# Designing a minibinder against 2-amino-4-hydroxy-6-hydroxymethyldihydropteridine pyrophosphokinase

The target is this enzyme from unclassified Ignavibacteriota: MILKLSKYTYCKYKLTESYIKNTFVLLSLGANIGDKKSTIDKAVETLVESGVISQAVVSSYYGTEPYGVKDQNWFVNICVKGMTQHSPADLLAKCKAIEKLYGRQERERWHERELDIDIIFYGKEVVETDSLTIPHKEYRKRNFVLVPASEIAGSYIPPNNDLSLEQLVKQCDDCCKIDKMN

The starting binder is: SEEELNKEVRKSFSELYKASVFRLFSVFANTEDLDELKERLDKVYEQSVEMAENLVAYYDGSKLAKELAKKFEKKMKELKEELIEEHKEELEEQ

All structures and binding changes here are computational predictions, and none has been measured.

## Helix 1 and the end of helix 2

There is reason to expect that F to L at position 28 makes binding weaker. F28, on binder helix 1, only grazes target K7, yet with leucine the model cannot place the binder reliably. So light a contact hardly explains the loss, and the starting sequence remains the working design.

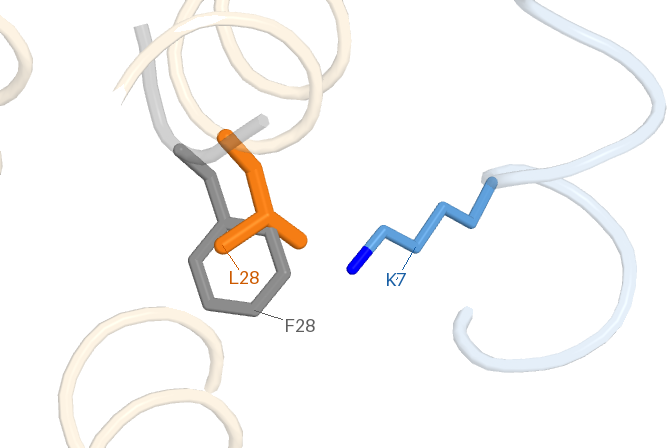
F to L at position 28 near target K7, with the old side chain in gray, the new one in orange and target residues in blue. Each close-up shows one of several predicted models, with close polar atoms joined by dashes; only those that persist from model to model count as bonds in the text.

The replacement of Y with F at position 58 is predicted to spare affinity. On helix 2, the tyrosine lies against target Q55, G82 and M83 and hydrogen-bonds to the Q55 backbone. Phenylalanine loses that bond but keeps the binder's backbone bond to target K81 and adds packing on target F24 and K81. The ring seems to matter more than its hydroxyl. The working design keeps Y58.

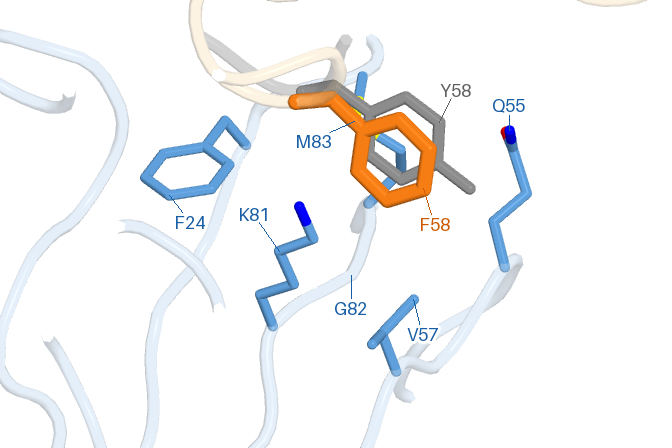
Y to F at position 58, with target F24, Q55, K81, G82 and M83.

Together, F to S at position 22 and D to V at position 60 likely disfavor complex formation strongly, according to the model. No dependable pose emerges. Binder F22 had rested on target Y10 and Y13, while D60, in the loop after helix 2, had hydrogen-bonded to target G154 and S155. Serine offers little packing surface and valine's side chain cannot hydrogen-bond, so either could be responsible. Both are dropped.

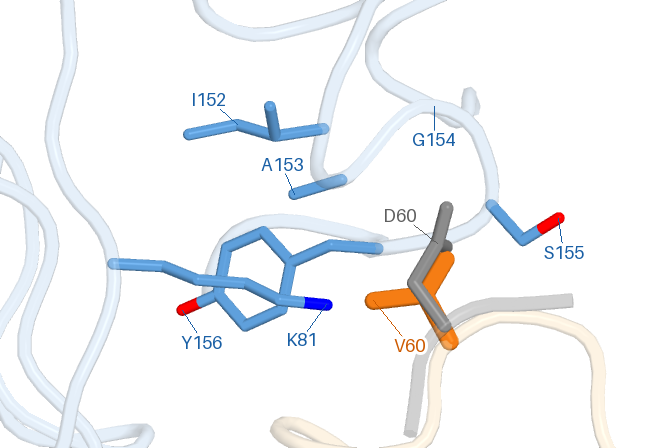
D to V at position 60, with target A153, G154, S155 and Y156.

We can expect F to R at position 22 to make binding stronger. The binder trades its packing on target Y10 and Y13 for a salt bridge with target E17. Binder S26 also gains a hydrogen bond to the target L15 backbone, although binder D60 loses some contacts. A long, positive side chain plausibly suits this spot because it can reach the acidic residue in the target's loop. R22 joins the working design.

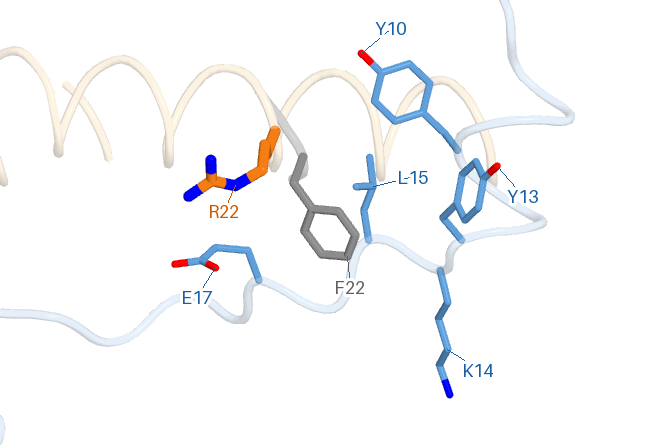
F to R at position 22, with target Y10, Y13, K14, L15 and E17.

The paired replacements Q to N at position 47 and A to V at position 57 are predicted to compromise affinity severely. Both lie on helix 2. The shorter N47 nearly loses touch with target Y19, on which glutamine had packed, while V57 meets target F24 and Y156 just as alanine did. Lost reach could be the cause, or the poor fit of a beta-branched valine in a helix. Neither replacement is kept.

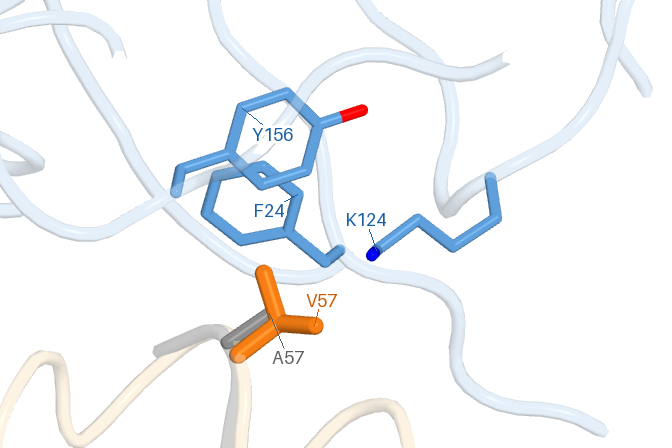
A to V at position 57, with target F24, K124 and Y156.

## The second half of helix 1 and position 54

Combining A to E at position 29 with L to K at position 83 likely leaves complex formation about the same in the model. Binder A29 sits against target C11, whereas glutamate only brushes target Y10. Position 83, on helix 3, has no lasting target contact in either form. The binder loses some contacts with target K7 and Y10, and its V27 gains one with target E17, which may compensate. The working design is unchanged.

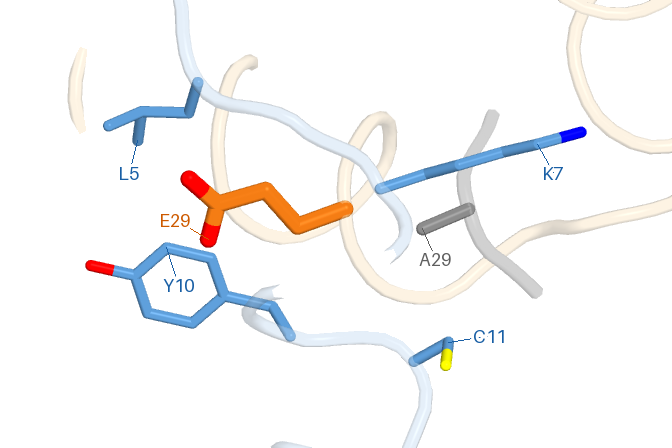
A to E at position 29, with target L5, K7, Y10 and C11.

There is reason to expect stronger binding from S to A at position 26. Serine's hydrogen bond to the target L15 backbone disappears, but alanine packs along target L15, T16 and E17. Binder V27 and N30 also engage target E17, by packing and a hydrogen bond respectively. A small, helix-favoring side chain probably lets this stretch settle closer to the target loop, so giving up a hydrogen bond can pay. A26 is carried forward.

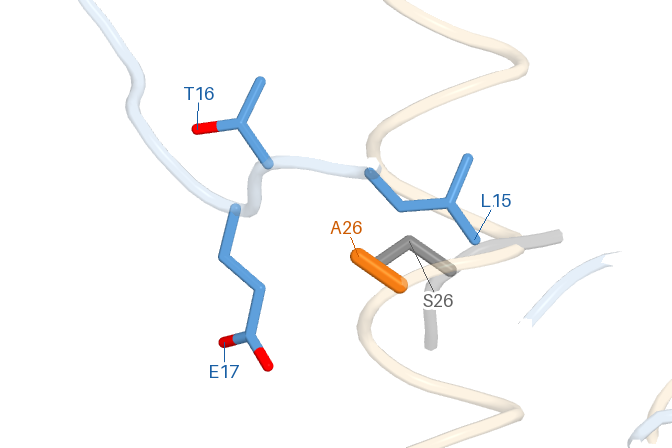
S to A at position 26, with target L15, T16 and E17.

The double replacement of F with Y at position 28 and N with T at position 54 sharply compromises predicted affinity. The binder no longer has a well-defined placement. Its F28 had packed on target K7, and its N54, on helix 2, had lain against target T23 and F24 with a hydrogen bond to the F24 backbone. Threonine may be too short to make that bond, but the added hydroxyl at 28 could also contribute. Both are discarded.

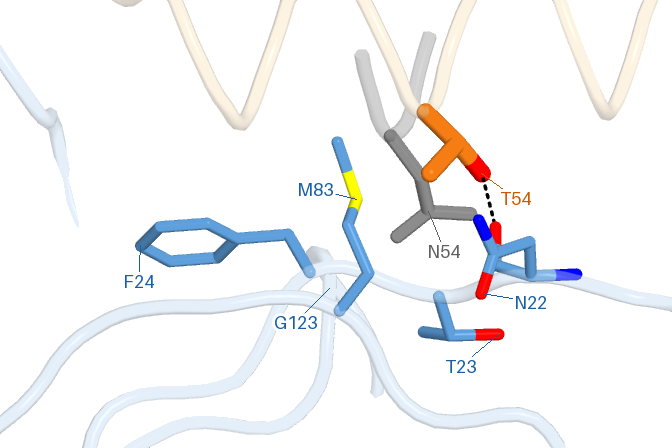
N to T at position 54, with target N22, T23 and F24.

On its own, N to Q at position 54 likely disfavors complex formation by a wide margin in the model. Glutamine still bonds to the target F24 backbone, but its packing shifts from target T23 and F24 to N22 and T23. Over on helix 1, binder A26 and V27 lose contact with target E17. My inference is that fitting one extra methylene displaces the binder, so asparagine's length matters along with its amide. N54 stays.

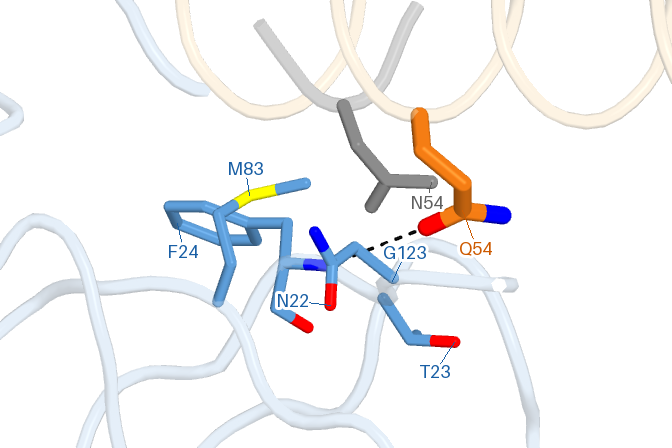
N to Q at position 54, with target N22, T23, F24 and M83.

We can expect A to N at position 19 to make binding neither stronger nor weaker. Neither residue holds a contact with the target from this point on helix 1, which probably explains the indifference. Binder R22 picks up packing on target T16 without evident benefit, and the working design retains alanine.

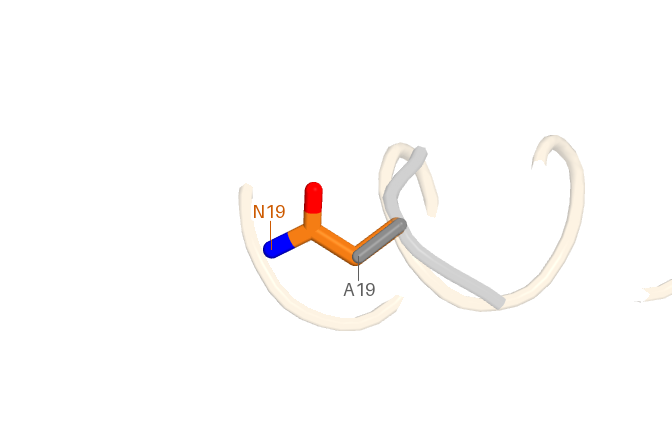
A to N at position 19, with no target residue near enough to be drawn.

The replacement of V with I at position 27 spares affinity in the prediction. Both beta-branched side chains lean on target E17, and the extra carbon finds no new partner. The hydrogen bond from binder N30 to target E17 vanishes at no apparent cost, suggesting that it contributes little. V27 stays.

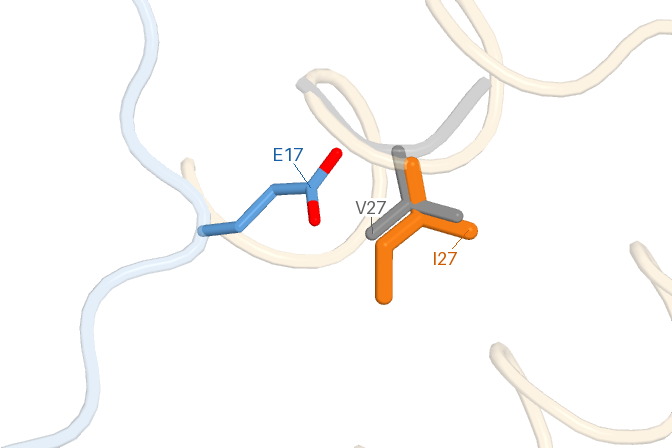
V to I at position 27, beside target E17.

## Helix 2, the following loop and helix 3

M to I at position 51 with E to D at position 90 likely leaves modelled complex formation unaffected. On helix 2, isoleucine covers target Y19 as methionine did. On helix 3, the shorter aspartate gives up a marginal contact with target K7. Binder E8 and Y59 gain hydrogen bonds to target Q55, while binder E50 loses a salt bridge with target K21. These changes may roughly cancel, and the pair is not adopted.

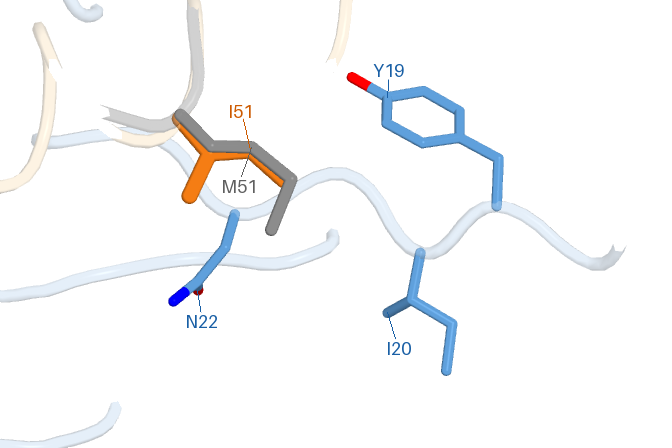
M to I at position 51, with target Y19, I20 and N22.

There is reason to expect that Y to Q at position 58 plus H to W at position 87 makes binding much weaker. The model finds no convincing complex. Binder Y58 had spread across target F24, Q55, K81, G82 and M83, whereas H87, on helix 3, had scarcely reached target K7. Losing the ring is the more obvious suspect, since phenylalanine was tolerated, but the bulky tryptophan cannot be ruled out. Neither is retained.

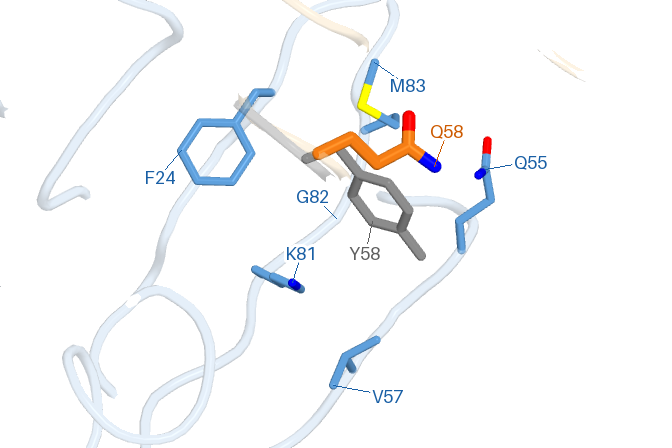
Y to Q at position 58, laid onto the earlier design's pose, with target F24, Q55, K81, G82 and M83.

The replacements E to Q at position 8 and D to P at position 60 heavily compromise predicted affinity. Again the binder's placement is uncertain. Its E8, on helix 1, had only a glancing contact with target Q55, but its D60 had hydrogen-bonded to the backbone of target G154, S155 and Y156. A carboxylate is well suited to gathering backbone NH groups, while proline cannot do so and also restricts the loop. That points to position 60 without isolating it. Both are dropped.

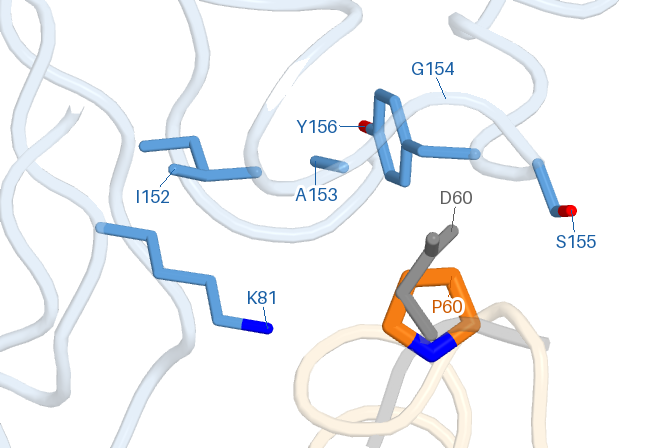
D to P at position 60, with target A153, G154, S155 and Y156.

Y to E at position 58 alongside D to Q at position 60 likely disfavors complex formation greatly, with no trustworthy pose predicted. Glutamate puts a charge where the ring covered the patch around target G82 and M83. Glutamine is longer than aspartate and neutral, so it may fit the backbone of target G154 to Y156 poorly. Their effects cannot be separated, and the working design keeps Y58 and D60.

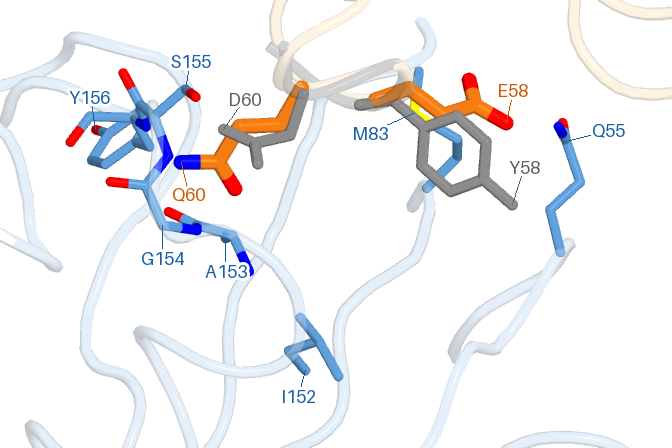
Y to E at position 58 and D to Q at position 60, laid onto the earlier design's pose, with target Q55, M83, G154, S155 and Y156.

## Contacts along the three helices

We can expect N to K at position 30 together with A to L at position 57 to make binding stronger. Binder K30 only skims target E17, where asparagine had made a hydrogen bond. L57 keeps alanine's contacts with target F24 and Y156 and extends to target G123 and K124. Leucine reaches farther than the valine tried earlier and suits a helix better. The wider packing is a plausible source of the gain, though lysine's charge might help too. Both enter the working design.

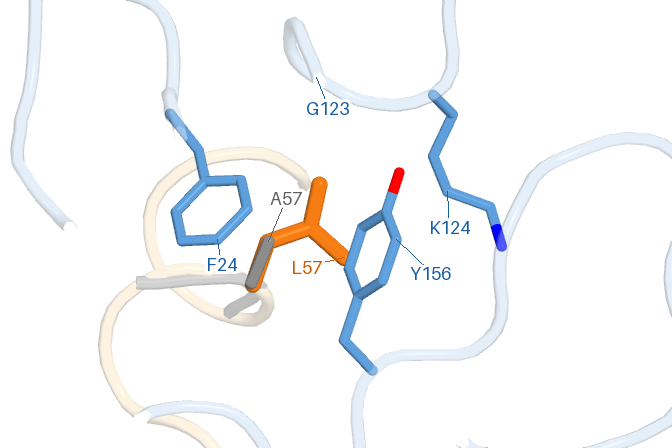
A to L at position 57, with target F24, G123, K124 and Y156.

The replacement of E with W at position 86 is predicted to spare affinity. From helix 3, glutamate contacts target L5, and tryptophan adds target M1 and I2. Chain ends are often mobile, which may be why covering more of this one brings no clear gain. E86 stays.

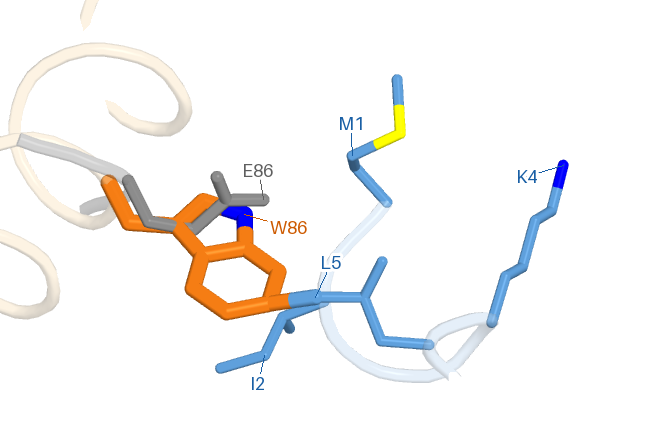
E to W at position 86, with target M1, I2, K4 and L5.

K to I at position 18 with M to Q at position 51 likely favors complex formation in the model. Position 18, on helix 1, makes no persistent target contact before or after. Binder M51 simply packed on target Y19. Glutamine keeps that packing, extends it to target K21 and N22, and hydrogen-bonds to target Y19 and the N22 backbone. An amide seems to suit this partly polar loop in a way methionine and isoleucine cannot, although an indirect effect of I18 remains possible. Both are kept.

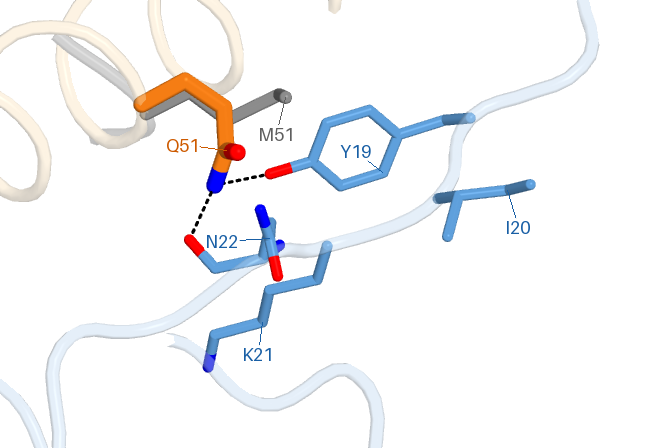
M to Q at position 51, with target Y19, I20, K21 and N22.

## The whole interface

The best design carries I18, R22, A26, K30, Q51 and L57, and is predicted to bind far better than the starting sequence, with a confidently modelled interface.

Its sequence is: SEEELNKEVRKSFSELYIASVRRLFAVFAKTEDLDELKERLDKVYEQSVEQAENLVLYYDGSKLAKELAKKFEKKMKELKEELIEEHKEELEEQ

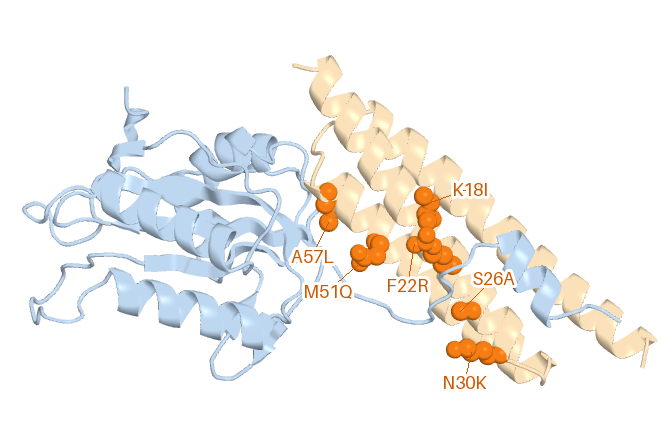
The final complex, with the target in pale blue, the binder in pale orange and side chains that differ from the start as orange spheres.

Along the target loop from K14 to N22, the predictions favor arginine at binder position 22, a small alanine at 26 and glutamine at 51. The pairings can shift: in the final model, binder R22 packs on target K14, and binder R40 supplies the salt bridge to target E17.

Around target F24, they favor asparagine at binder position 54, leucine at 57 and an aromatic ring at 58, with aspartate at 60 to hold the backbone of target G154 to Y156. The support for Q51, L57 and D60 comes from paired replacements and their contacts, so it is less direct.

The predictions argue against lengthening binder N54 or putting leucine in place of F28. More tentatively, they discourage shortening Q47, using valine at 57, removing the ring at 58 or replacing D60. Extra bulk at binder positions 27 and 86 is tolerated but offers no predicted advantage.